The binder covered a mostly helical surface of a DUF4268 domain-containing protein from Bacteroidota, where leucine, methionine, alanine and tyrosine side chains lay among acidic ones. Every structure and outcome below was predicted, and none was measured.

Target: MYSKTEAAQLRQAFWTAFGQYMQPVPNAEGLPTNWVNYKTGLKHVYFRLHADTRRATVSIDITHADAGLRELFFEQFRELCTMLEETTGETWIWEADSADEYGKPISRIYQELTPVNMFSREDWPRLISFFKPRIVALDEFWSTAQYAFDELR

Starting design, a 66-residue minibinder: DRRRRERDRERAAFSELFRLYFRYRGNADAFAQAFEEYLAESGSSMSRKAQRLKDFMLALAKAAEQ

Backbone model:
């Protein structure tokens, strides 16, 4: 059992360790990038890595406050489903109606690892093995797929 | 510089590929012809990555015709 302070410190330690582990990994353009806080270049569209006491996720989060815009972007990603699956080698879970950690409505396209606990250091290798290939594959996908959104920018 | 112009051309090709793919959805021949016309008009050669994207889109368009 961890206090709130110990949990916050452990969470920070994990993301610091992951960030350091990923630092030498180039993106699809051969350039350095921030894998922990990935920048898609598109407002309200985020690639997010998440972990807690029960699970980990890698997600595409579509966070427009306007539900119509959120649906428009979600449907555009839907047109890219085959490209996403071919590039990542996996199927993804599509949730048009989801919520972020604050309860705000979002759309989410994700993969999940469960059970896993980021507050157990013995699970950290499983978390890294889950996150690294998937965020690298999302970047490869995005290196071309982002241009499907040029008319929506 | 020269590298920036090459990257800009590649990104423009990606954008045009997506625009044409969505416009000619389910019509592989129209898609392929329209992109060949774009290349001819621009005087551009296709990067390896753009060629792979085109080939992938062509396969998807052909599948959609069935």
């Amino acid at each position: 059992m961890y206090s709130k302070t110990e949990a916050a410190q452990l969470r920070q330690a994990f993301w610091t360790a992951f960030g350091q582990y990923m630092q030498p990994v180039p993106n699809a353009e051969g350039l350095p990038t921030n894998w922990v806080n990935y920048k898609t270049g598109l407002k309200h569209v985020y690639f997010r890595l998440h972990a807690d006491t029960r699970r980990a996720t890698v997600s595409i989060d579509i966070t427009h406050a306007d539900a119509g815009l959120r649906e428009l972007f979600f449907e555009q990603f839907r047109e890219l489903c085959t490209m996403l699956e071919e590039t990542t080698g996996e199927t993804w879970i599509w949730e048009a109606d989801s919520a972020d950690e604050y309860g705000k409505p979002i759309s989410r396209i994700y993969q999940e690892l469960t059970p896993v606990n980021m507050f157990s250091r013995e699970d950290w290798p499983r978390l890294i093995s889950f996150f690294k290939p998937r965020i690298v594959a999302l970047d490869e996908f995005w290196s071309t797929a982002q241009y499907a959104f040029d008319e929506l920018r | 510089d020269r590298r920036r112009r090459e990257r800009d051309r590649e990104r423009a090709a990606f954008s045009e590929l997506f625009r044409l793919y969505f416009r000619y959805r389910g019509n592989a021949d129209a898609f392929a012809q329209a992109f060949e016309e774009y290349l001819a008009e621009s005087g551009s050669s296709m990067s390896r990555k753009a060629q792979r994207l085109k080939d992938f889109m062509l396969a998807l368009a052909k599948a959609a015709e069935q």

The binder met this surface with its first and third helices. Each variant was built on, and compared with, the best design so far, called the incumbent.

## Variant 1: S15->V

S15->V, in the binder's first helix, decreased predicted affinity. Serine had hydrogen-bonded to the target's D150, whereas valine only rested against D150 and Y147. Leaving that carboxylate without its partner may have been the cost. The starting design stayed.

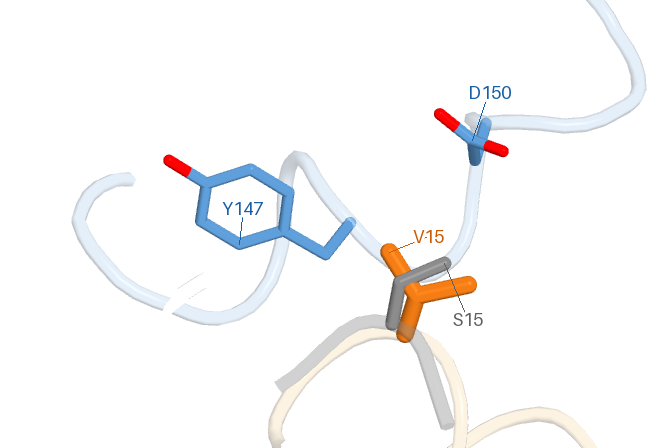
S15->V beside target Y147 and D150, with the old side chain gray, the new one orange and target residues blue. These views use one predicted model apiece and draw its polar contacts as dashes; the text follows the consensus of the predictions, so the two can differ.

## Variant 2: F14->M, R52->K, A63->K

Together, F14->M, R52->K and A63->K increased predicted affinity and became the incumbent. Flexible M14 kept phenylalanine's contacts with target T144 and Y147, while position 52 still had no steady partner. K63 reached the target's E86, forming a salt bridge that alanine could not. The binder's R11 also traded its hydrogen bond to Y147 for a salt bridge with D150. Better charge pairing plausibly helped, though no mutation was tested alone.

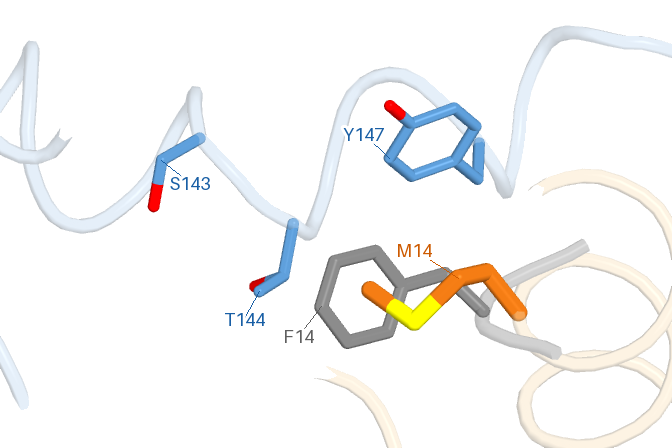
F14->M with target S143, T144 and Y147.

## Variant 3: F56->L

Predicted affinity fell with F56->L, in the third helix. Phenylalanine had lain against target M83 and E86, but the smaller leucine reached only M83. A new contact between binder L53 and M83 apparently did not compensate, and F56 remained.

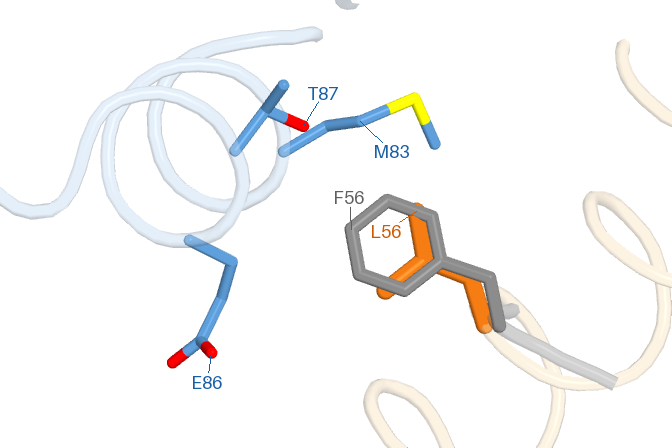
F56->L with target M83, E86 and T87.

## Variant 4: R11->W, F18->L, K49->I, L60->I

Combining R11->W, F18->L, K49->I and L60->I decreased predicted affinity sharply. No reliable bound structure emerged, so only the old contacts offered clues. F18 had sat among target L80, M83, T144, A145, Y147 and A148, a patch that leucine might underfill. R11 and K49 also gave up the charges that had paired with target D150 and E29. The variant was dropped.

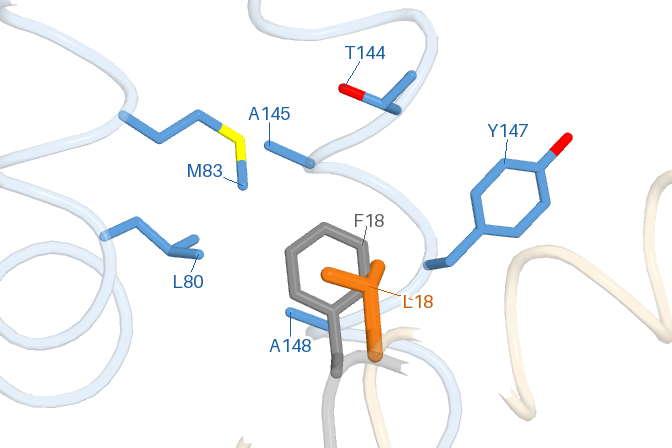
F18->L amid target L80, M83, T144, A145, Y147 and A148.

## Variant 5: R11->E, F18->L, L53->R

R11->E, F18->L and L53->R brought a large decrease in predicted affinity, with no trustworthy docking. Besides shrinking F18, this discarded set put an acid where arginine had paired with target D150, and a charge where leucine had touched T144. Any of these could have hurt.

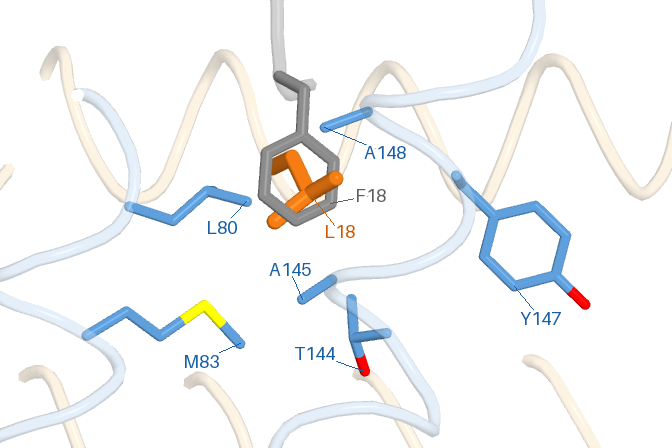
F18->L with target residues including L80, M83 and Y147.

## Variant 6: S15->V

On the current incumbent, S15->V increased predicted affinity and was kept. Valine again replaced a hydrogen bond to target D150 with simple packing. Unlike in variant 1, the binder's R11 already paired with D150, which may have made serine dispensable. Valine's own contacts did not explain the gain.

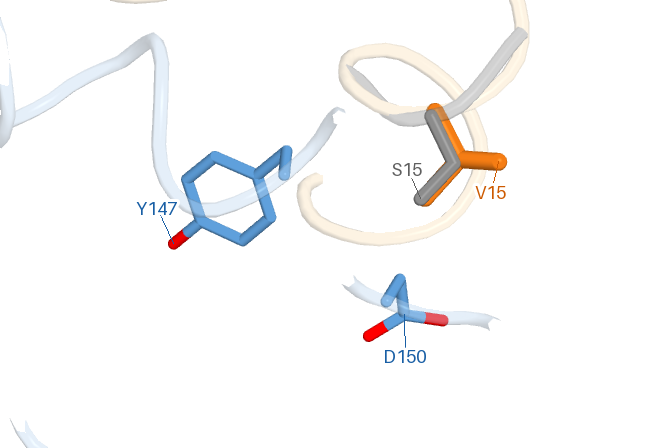
S15->V next to target Y147 and D150.

## Variant 7: F18->V, R48->P, F56->L

Predicted affinity dropped steeply under F18->V, R48->P and F56->L, and the binder could not be placed with confidence. R48 had no steady target contact, but both phenylalanines had touched M83. Shrinking them together probably removed too much nonpolar surface. The incumbent held.

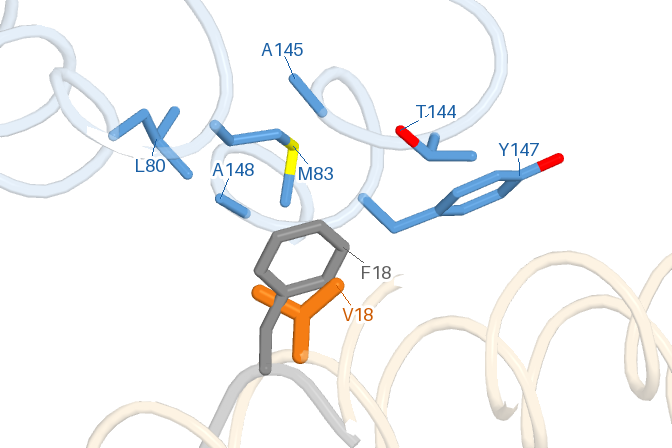
F18->V facing target L80, M83, T144, A145, Y147 and A148.

## Variant 8: F22->H, F56->T, L60->W

With F22->H, F56->T and L60->W, predicted affinity decreased greatly and the binding arrangement became uncertain. F22 had covered target E79, L80 and A148, while F56 and L60 shared M83 and E86. Two nonpolar side chains turned more polar, and tryptophan may have crowded leucine's space. None was retained.

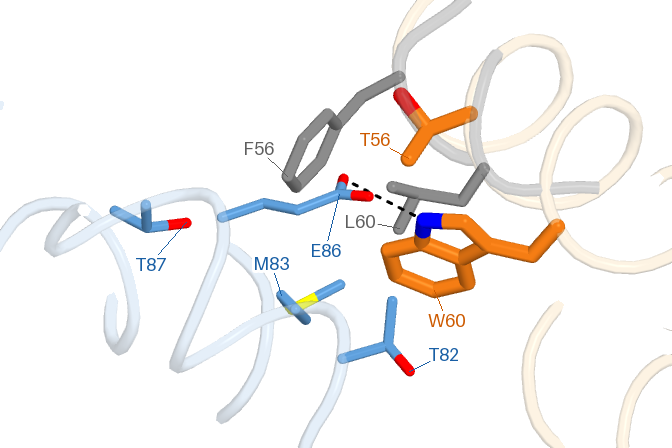
L60->W and F56->T near target T82, M83, E86 and T87.

## Variant 9: R11->V, F18->Y, K49->Q, L60->Q

R11->V, F18->Y, K49->Q and L60->Q lowered predicted affinity by a wide margin, leaving no dependable model of the complex. Two salt-bridging charges disappeared, and polar groups arrived at two positions that had touched target M83. Tyrosine kept the ring at 18, but its hydroxyl may have suited that greasy patch poorly. The incumbent stood.

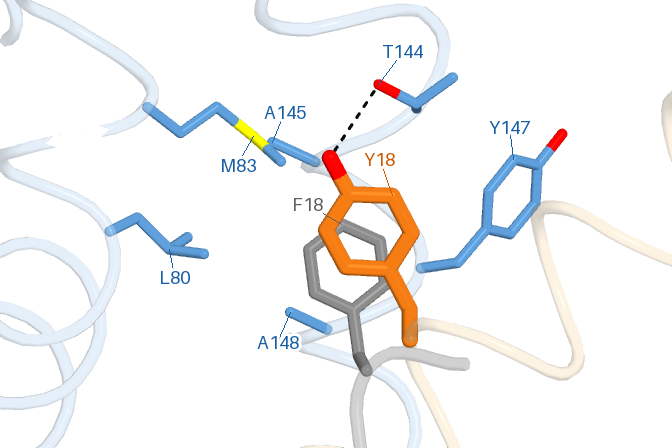
F18->Y among target residues including M83, T144 and A148.

## Variant 10: F56->L

F56->L, now alongside V15, decreased predicted affinity again and was set aside. As before, leucine held target M83 but lost E86. Added packing by binder K49 on T144 and M57 on M83 seemed not to make up the difference.

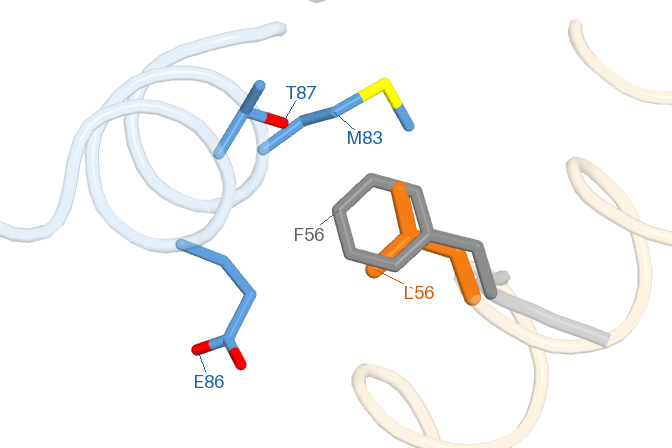
F56->L beside target M83, E86 and T87.

## Variant 11: A40->R

A40->R left predicted affinity about the same. Neither side chain at this second-helix position made steady contact with the target, so the added charge presumably had nothing to pair with. A40 stayed.

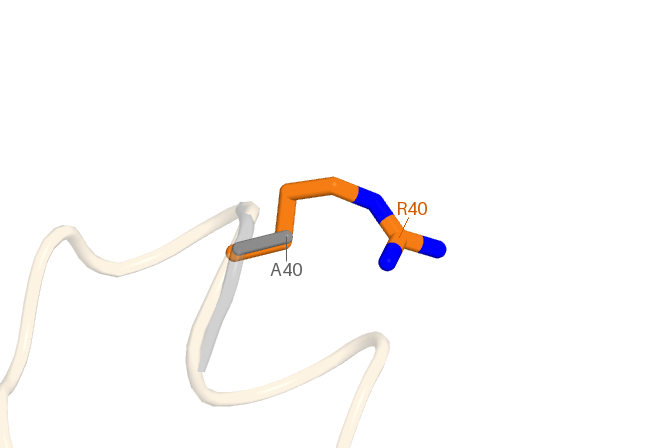
A40->R, with no target residue close enough to draw.

## Variant 12: R11->D, F18->Q, F22->Y, L53->F

A large fall in predicted affinity followed R11->D, F18->Q, F22->Y and L53->F, and no convincing complex formed. Aspartate may have repelled target D150, and glutamine was an unlikely match for F18's nonpolar surroundings. The bulkier residues at 22 and 53 could not be judged separately. All were discarded.

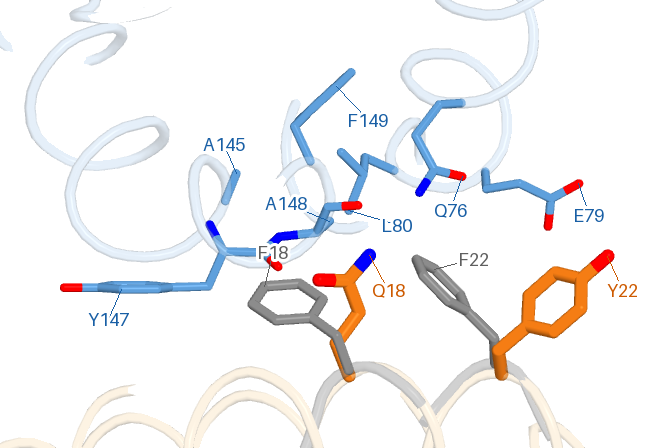
F18->Q and F22->Y laid onto the earlier design's pose, near target residues including E79, L80 and A148.

## Variant 13: R3->K, R48->P, L53->A, F56->L

R3->K, R48->P, L53->A and F56->L raised predicted affinity, giving a new incumbent. Positions 3 and 48 had no steady target contact before or after. A53 only grazed T144, where leucine had packed, and L56 again kept M83 but lost E86.

Elsewhere, binder Y21 exchanged packing on M83 for a hydrogen bond to T82. K49 gave up its hydrogen bond to the target's S143 backbone, instead bonding to and lying against Y147. Since F56->L alone had twice lowered predicted affinity, the combination may have let the helices settle differently.

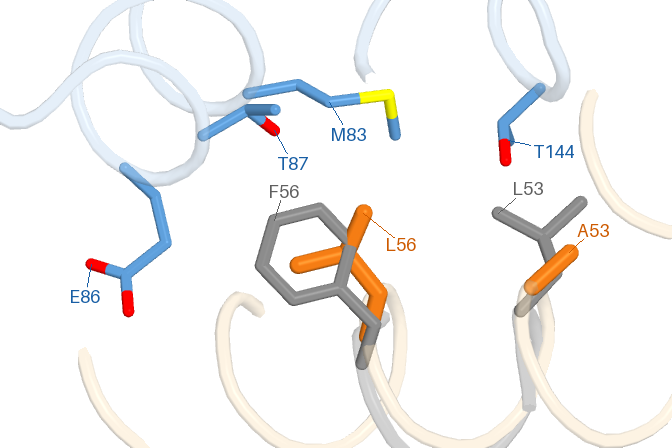
F56->L and L53->A with target M83, E86, T87 and T144.

## Variant 14: R11->K, M14->Y, Y21->K

Predicted affinity decreased markedly with R11->K, M14->Y and Y21->K, and the binder's placement was unreliable. Lysine kept the charge at 11 but perhaps not arginine's fit against target Y147 and D150. Tyrosine added a hydroxyl where methionine had met T144 and Y147, and Y21's bond to T82 was put at risk. The incumbent remained.

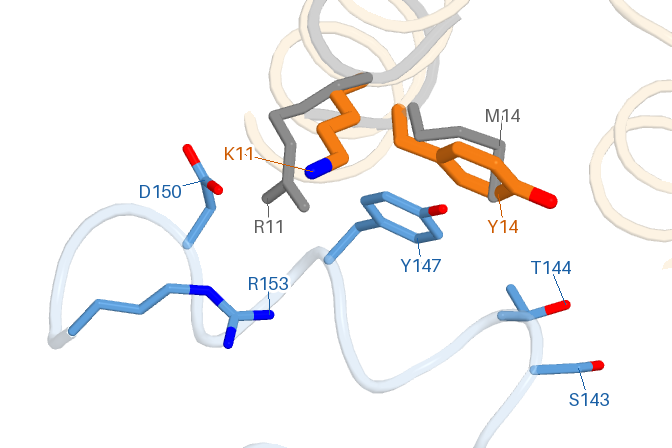
M14->Y and R11->K laid onto the earlier design's pose, by target T144, Y147, D150 and R153.

## Variant 15: Y21->W

Predicted affinity was essentially unchanged by Y21->W. Tryptophan swapped the hydrogen bond to target T82 for packing on M83, and binder L56 picked up E86. The exchange appeared roughly even, and Y21 stayed.

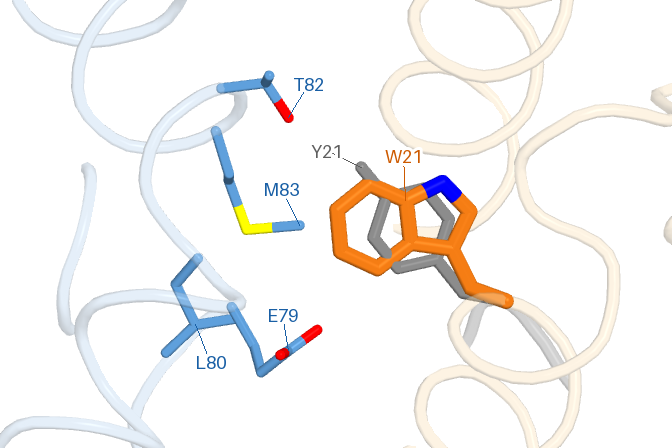
Y21->W near target E79, L80, T82 and M83.

## Variant 16: F22->I, A53->G, L56->Y, L60->A

F22->I, A53->G, L56->Y and L60->A cut predicted affinity heavily, yielding no credible bound structure. The smaller residues at 22 and 60 probably uncovered target L80 and M83. Glycine may also have loosened the third helix, while tyrosine's effect could not be separated. The set was dropped.

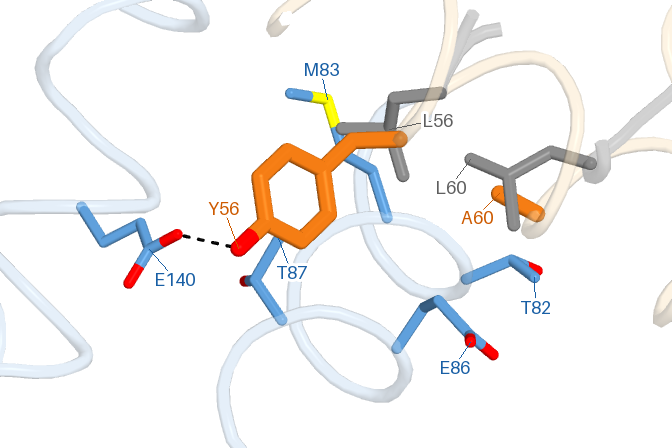
L60->A and L56->Y with target T82, M83, E86, T87 and E140.

## The final design

Variant 13 was the best overall, with a confidently modelled interface and far higher predicted affinity than the start. It carried R3->K, F14->M, S15->V, R48->P, R52->K, L53->A, F56->L and A63->K.

Final sequence: DRKRRERDRERAAMVELFRLYFRYRGNADAFAQAFEEYLAESGSSMSPKAQKAKDLMLALAKKAEQ

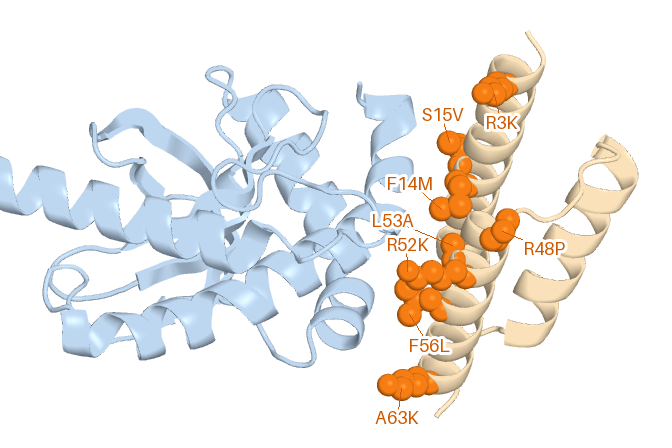
The final complex, with the target pale blue, the binder pale orange and side chains that differ from the start as orange spheres.

## What this target wants

The predictions favored a nonpolar center. Binder F18 filled the patch around target L80, M83 and A148, with F22 beside it. M14 covered T144 and Y147, L56, M57 and L60 gathered around M83, and either tyrosine or tryptophan served at 21.

At the acidic rim, they favored positive side chains: binder R11 paired with D150, R25 with E79, K49 with E29, K52 with E140 and K63 with E86.

They argued against disturbing several of these contacts at once. Every variant that replaced R11, F18, F22 or L60 lost much predicted affinity, although none changed those residues singly. Valine at 15 and leucine at 56 were favored only in certain company, so neither could be assumed to help in another sequence.